Interviewer: The target is the transcriptional regulator MraZ from Clostridia.

Target sequence: MFIGEYNHNIDSKGRVILPAKFRDILGDCFYITKGNDGCLFVYTTEGWEKLQEKLSKLPLTNPNARRIVRYYTSGAMECVPDNNGRITLSQTLREFAGLEKEIVSIGCNDRAEIWSREKWKEYNSDPVDESLFEDMAEFGL

Starting minibinder sequence: MEEDFENLDEDTIQFAIFELADEAGLSDEQWDEFFDIVKRRAASGNPVNYRYIREQLEIFIAELA

Structure prediction before any mutation:
């Protein structure tokens, strides 16, 4: 499972090295796609296949369903790290998430996420309020 | 700074070298070579901190000339 928060960088060539614990889980081949809230989602092959299975069940006749499939799939990339764990992010994914230099990688249980450090700070800038705690209770937490 | 003397964990070492090598304009081969030097230092049980990495990078760059 992916847990924790790691401040690091994307390099001038658009490459990253993910935390060692994350690399151990991801293995030799994994997938990165557009995430919700302007980040990137990082999936194991198993997690990617589960996402694709869910997407395959969406109704093709629904325009929003087609948009959802395109959102996750059209910009996705297969990653095979080099010997030192470097992976090159496509320009499309870097632009989508606003990745310039300072980034943060976080664990989200069954996936990892890559954020611009600036966007992560902004995302967390609002105080947690009663509506979030109410939603947690609704979800049984 | 005080942080420069704290022993770094494995991830922080790798992230620091990744950043510093990019800032210094090292090729991939130079990066790999420098990273190996620091890894051998850490594997022999010696402390690795930001000061050590910066000092060794300066030496490494000077020897490229």

Designer: Every structure and binding effect here is computed, not measured.

Interviewer: The first round swaps E to Q at binder position 19 and D to W at position 32. What happens?

Designer: The pair is predicted to destabilize the complex, so the starting design stays the baseline. In helix 1, Q19 loses the hydrogen bond E19 makes to target N9. In helix 2, W32 gives up a hydrogen bond to target N84 and a salt bridge to R86, instead lying against target R15, V16, I17 and R86 and hydrogen bonding to target D11. The binder shifts, perhaps to fit the bulky ring, but neither swap can be blamed alone.

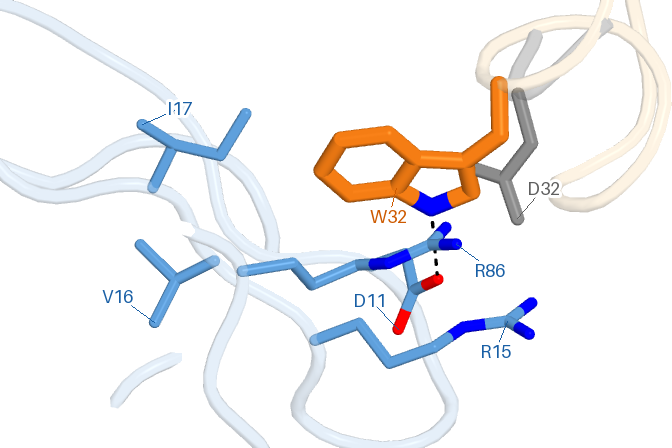
D to W at position 32, with the old binder laid onto the new pose, the old side chain gray, the new one orange, and target D11, R15, V16, I17 and R86 blue. Here and below, any dashes link polar atoms that lie close in one sampled model; the text follows the consensus of the predictions, so the two can differ.

Interviewer: What about F to L at position 18, G to D at 25 and W to F at 31?

Designer: Together they are predicted to stabilize the complex, and they become the baseline. Binder L18 keeps the phenylalanine's contacts with target D11, R15, V16, I17 and R86. F31, in helix 2, stays against target N84 and R86 but leaves I17, while the binder's loop residue D25 has no lasting partner. Binder D28 trades a salt bridge with target K13 for one with R86. Smaller side chains may fit better around that arginine, though the credit can't be divided.

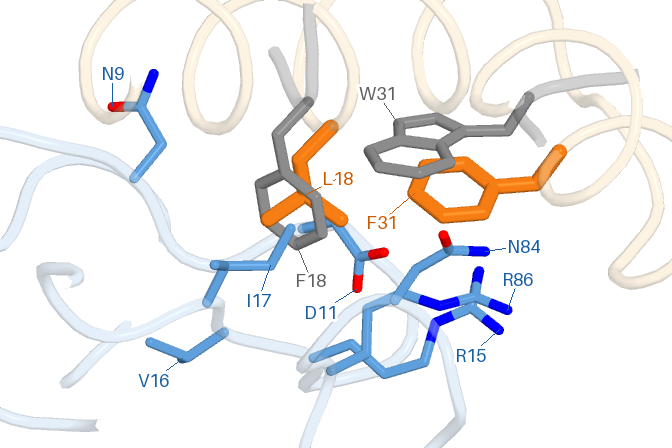
F to L at position 18 and W to F at 31, with target D11, R15, V16, I17, N84 and R86.

Interviewer: And Q to D at position 14?

Designer: This swap is predicted to stabilize the complex and is carried forward. The helix 1 side chain still rests against target I17, but its hydrogen bond to target R23 becomes a salt bridge. Giving the positive arginine a negative partner probably explains the gain. Binder E10 and D11 also add packing against target A20.

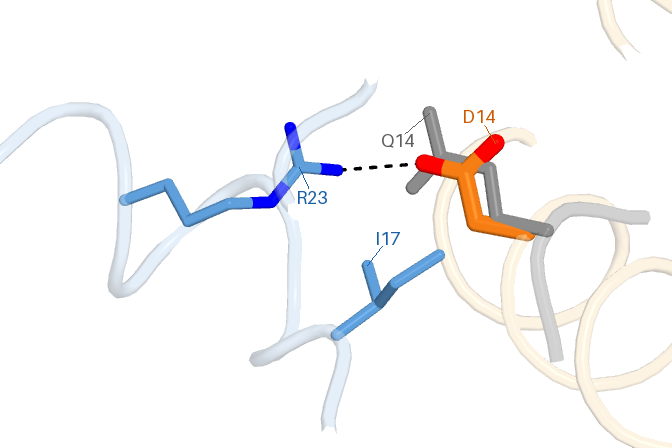
Q to D at position 14, with target I17 and R23.

Interviewer: How does F to I at position 15 fare?

Designer: It is predicted to destabilize the complex, so the baseline holds. The phenylalanine ring reaches from helix 1 across target Y6, H8, L18 and P19, whereas isoleucine reaches only H8. Losing that packing with nothing in its place is the likely cost, despite new salt bridges elsewhere.

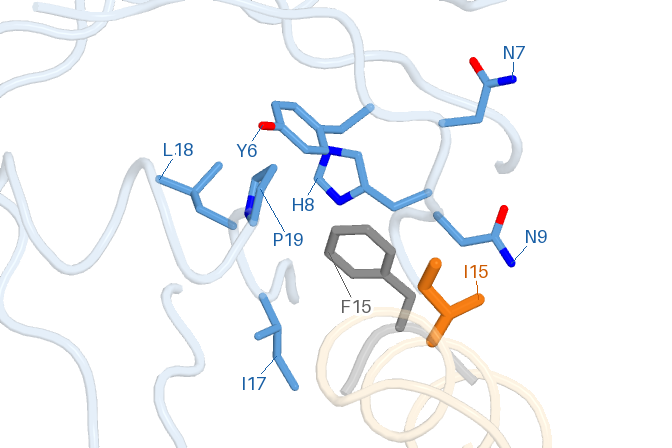
F to I at position 15, with target Y6, H8, L18 and P19.

Interviewer: What comes of L to F at position 18 with E to D at 19?

Designer: Predicted stability is about the same, and neither swap is kept. Binder F18 covers much the same patch as leucine, adding target R15, and the shorter D19 still hydrogen bonds to target N9. Elsewhere, a salt bridge to target K101 appears, and binder D32 loses its bridge to target R86. The swaps may each be neutral, or they may cancel.

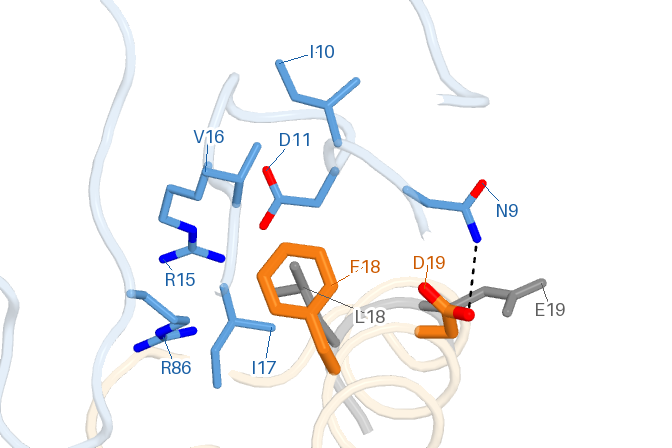
L to F at position 18 and E to D at 19, with target N9, D11, R15, V16, I17 and R86.

Interviewer: This round has F to Y at position 15, L to M at 18 and D to G at 25. The result?

Designer: The combination is predicted to destabilize the complex and is dropped. Binder Y15 keeps target H8 but loses Y6, L18 and P19, perhaps because its hydroxyl doesn't fit where the plain ring sits. Binder M18 retains leucine's contacts, and G25 loses only a glancing touch with target K13. That points toward position 15 without isolating it.

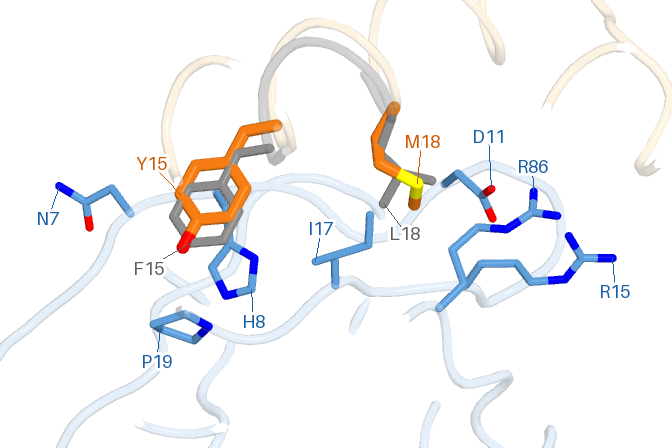
L to M at position 18 and F to Y at 15, with target H8, D11, R15, I17, P19 and R86.

Interviewer: And F to I at position 15 with D to H at 22?

Designer: These are predicted to destabilize the complex severely, so the baseline stands. No reliable bound arrangement emerges, leaving no new contacts to read. In the baseline, binder D22 hydrogen bonds to both the backbone and side chain of target S12, despite the like charge of target D11 nearby. Since I15 alone costs less, histidine probably adds to the damage by disrupting those bonds.

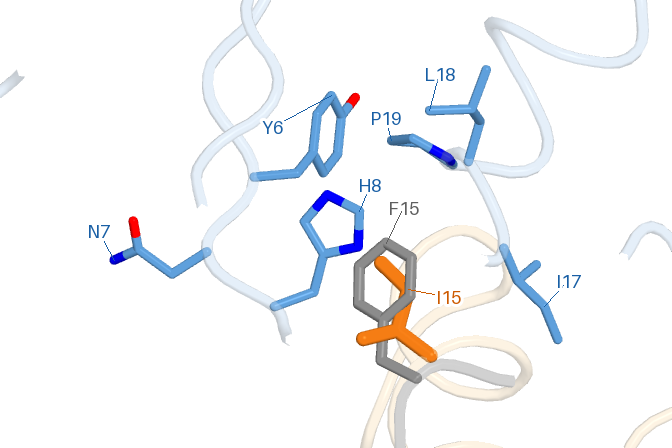
F to I at position 15, with target Y6, N7, H8, I17, L18 and P19.

Interviewer: What about L to F at position 26 and D to N at 32?

Designer: The complex is predicted to be about as stable as before, so the baseline stays. Either residue at loop position 26 only grazes target K13. Binder N32 keeps the hydrogen bond to target N84, while shedding both the salt bridge to target R86 and the repulsion from target D82. Those charge effects may offset each other.

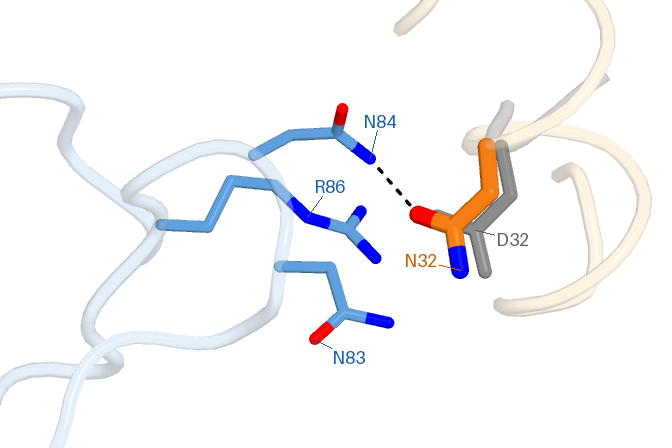
D to N at position 32, with target N83, N84 and R86.

Interviewer: How do F to N at position 15 and E to M at 19 fare?

Designer: They are predicted to stabilize the complex, and both join the baseline. Binder N15 gives up the ring's contacts with target Y6, L18 and P19, but unlike isoleucine or tyrosine it finds a replacement: still beside target H8, its amide hydrogen bonds to the backbone and side chain of N9, on a target strand. Binder M19 loses its own hydrogen bond to N9 and lays its flexible, nonpolar chain along target N9, I10, D11 and K101. Binder D22 and D25 also gain salt bridges to target K13. The swaps may complement each other, one taking over the hydrogen bonding while the other packs, but neither is seen alone.

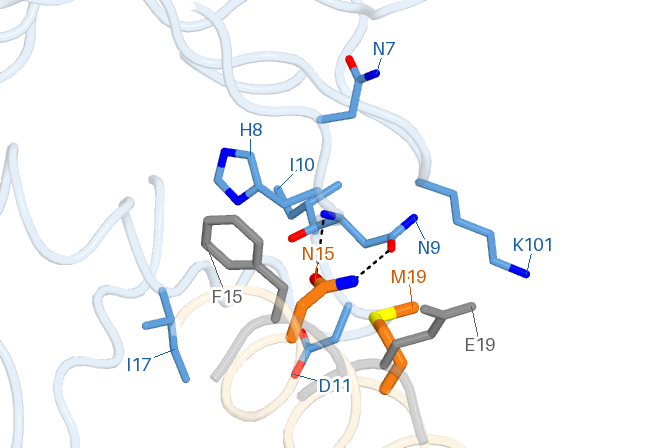
F to N at position 15 and E to M at 19, with target H8, N9, I10, D11 and K101.

Interviewer: Next come E to K at position 6, N to A at 7 and I to V at 61.

Designer: Predicted stability hardly moves, and none is kept. Binder positions 6 and 7 lie in a loop and 61 in helix 3, all without sustained target contact before or after.

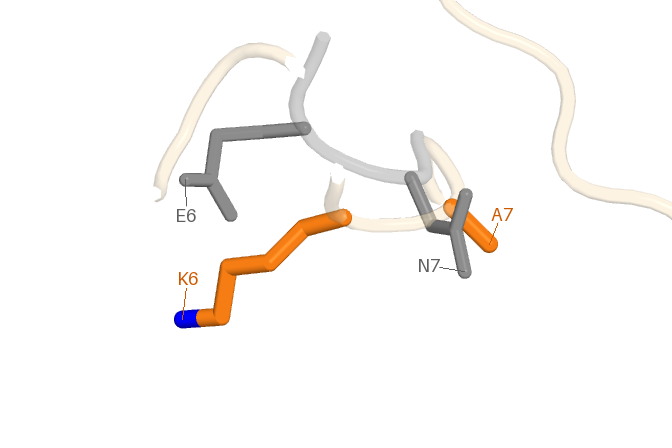
E to K at position 6 and N to A at 7, with no target residue close enough to draw.

Interviewer: And F to M at position 35?

Designer: It is predicted neither to stabilize nor to destabilize the complex, so F35 stays. Both side chains lean from helix 2 onto target N84, suggesting that this contact doesn't need a ring.

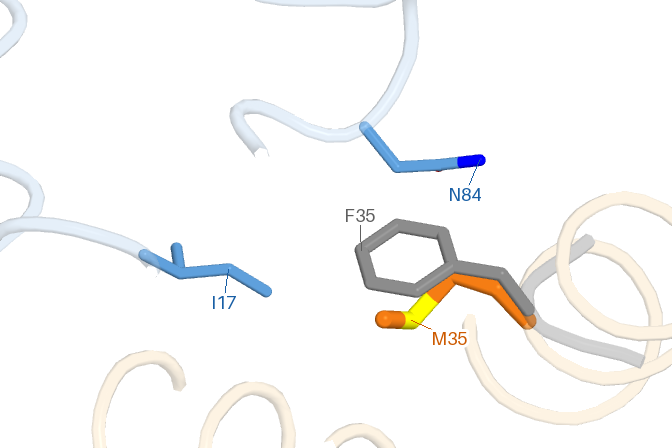
F to M at position 35, with target I17 and N84.

Interviewer: What does E to K at position 6 do alongside Q to E at 30?

Designer: The prediction is essentially unchanged, as is the baseline. Both swaps alter charge, but neither the loop site nor position 30 in helix 2 engages the target.

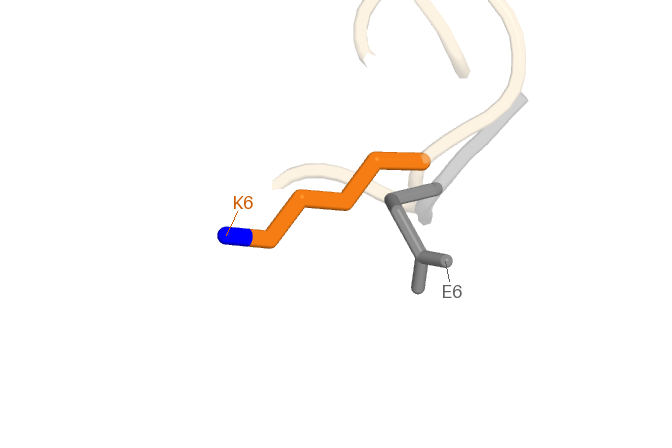
E to K at position 6, with no target residue near enough to show.

Interviewer: How about I to V at binder position 17?

Designer: That leaves predicted stability about level and isn't kept. Although it sits in helix 1, neither side chain holds a target contact. A hydrogen bond appears between binder K39 and target N84, with no evident benefit.

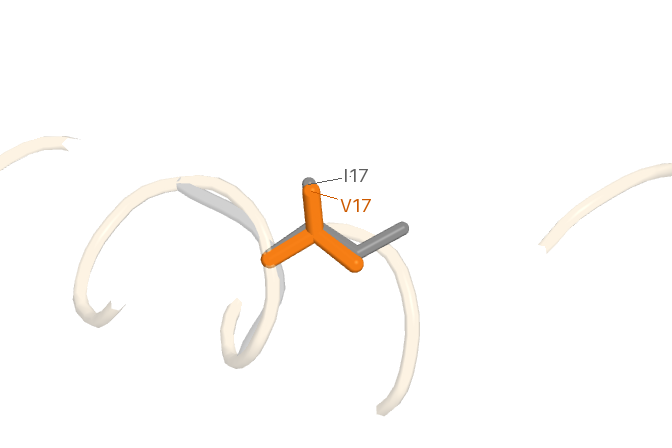
I to V at binder position 17, with no target residue close enough to draw.

Interviewer: And A to Q at position 65?

Designer: No real change in stability is predicted, so alanine stays. This is the binder's C-terminal residue, and it has no regular target partner in either form.

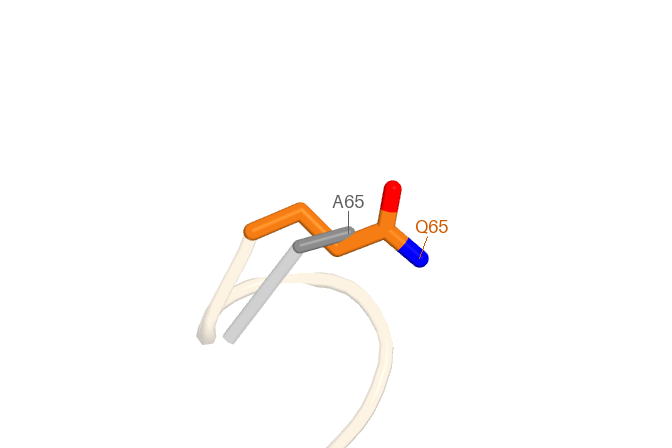
A to Q at position 65, with no target residue near enough to show.

Interviewer: What happens with F to L at position 5 and F to M at 35?

Designer: The pair is predicted to be roughly neutral, and the baseline holds. Binder loop position 5 makes no persistent target contact either way, and M35 again preserves the packing against target N84.

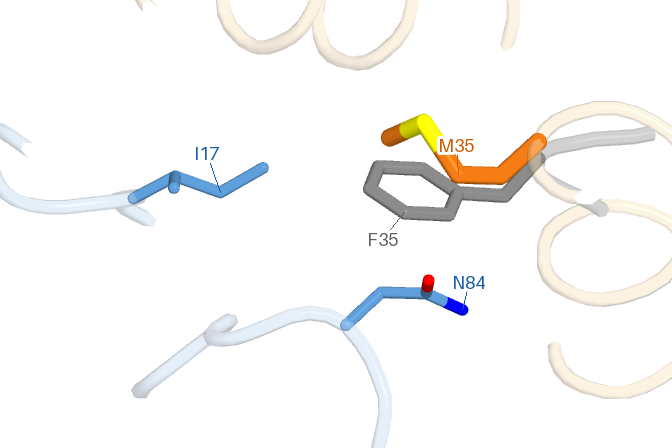
F to M at position 35, beside target I17 and N84.

Interviewer: And L to I at position 18?

Designer: Isoleucine is predicted to destabilize the complex, so leucine stays. In this baseline, binder L18 touches target D11, R15, V16 and R86, while I18 touches only target I17 and R86. Binder M19 also loses target I10, and binder D22 its salt bridge to target K13. The two side chains are the same size, so shape is the likely cause: isoleucine branches next to the backbone, unlike leucine, phenylalanine and methionine, which all reach the wider patch.

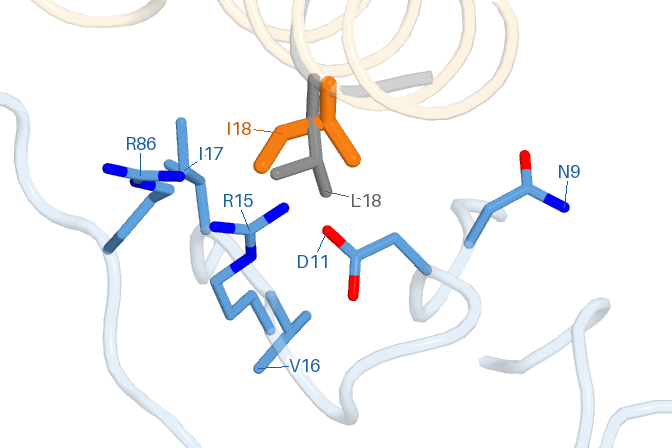
L to I at position 18, with target N9, D11, R15, V16, I17 and R86.

Interviewer: Which design is best overall?

Designer: The baseline from round nine, which carries D14, N15, L18, M19, D25 and F31. Together these swaps are predicted to stabilize the complex greatly relative to the start, and the interface is modelled with confidence.

Its sequence is: MEEDFENLDEDTIDNAILMLADEADLSDEQFDEFFDIVKRRAASGNPVNYRYIREQLEIFIAELA

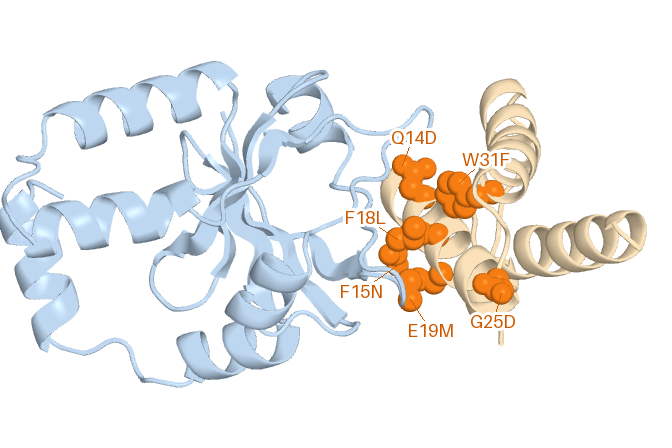
The whole final complex, with the target pale blue, the binder pale orange and the side chains that differ from the start as orange spheres.

Interviewer: So what does this target want from a binder?

Designer: The predictions favor acidic side chains facing the target's basic ones, around a compact nonpolar patch. Binder E10 and D14 pair with target R23, binder D22 and D25 with target K13, and binder D28 with target R15 and R86. Of these, only D14 is supported by a lone swap. The nonpolar patch uses leucine at binder position 18 and phenylalanine at 31, both against target R86. Around target N9, the favored pairing is a hydrogen-bonding asparagine at binder position 15 with methionine at 19. Beside target N84 there is latitude: D or N at binder position 32, and F or M at 35.

The predictions disfavor isoleucine at binder position 18, and side chains at 15 that surrender packing without gaining hydrogen bonds. Histidine at 22, in place of the aspartate that holds target S12, and tryptophan at 32 are also suspect, though each appears only alongside another swap. Swaps at positions away from the target offer no predicted gain.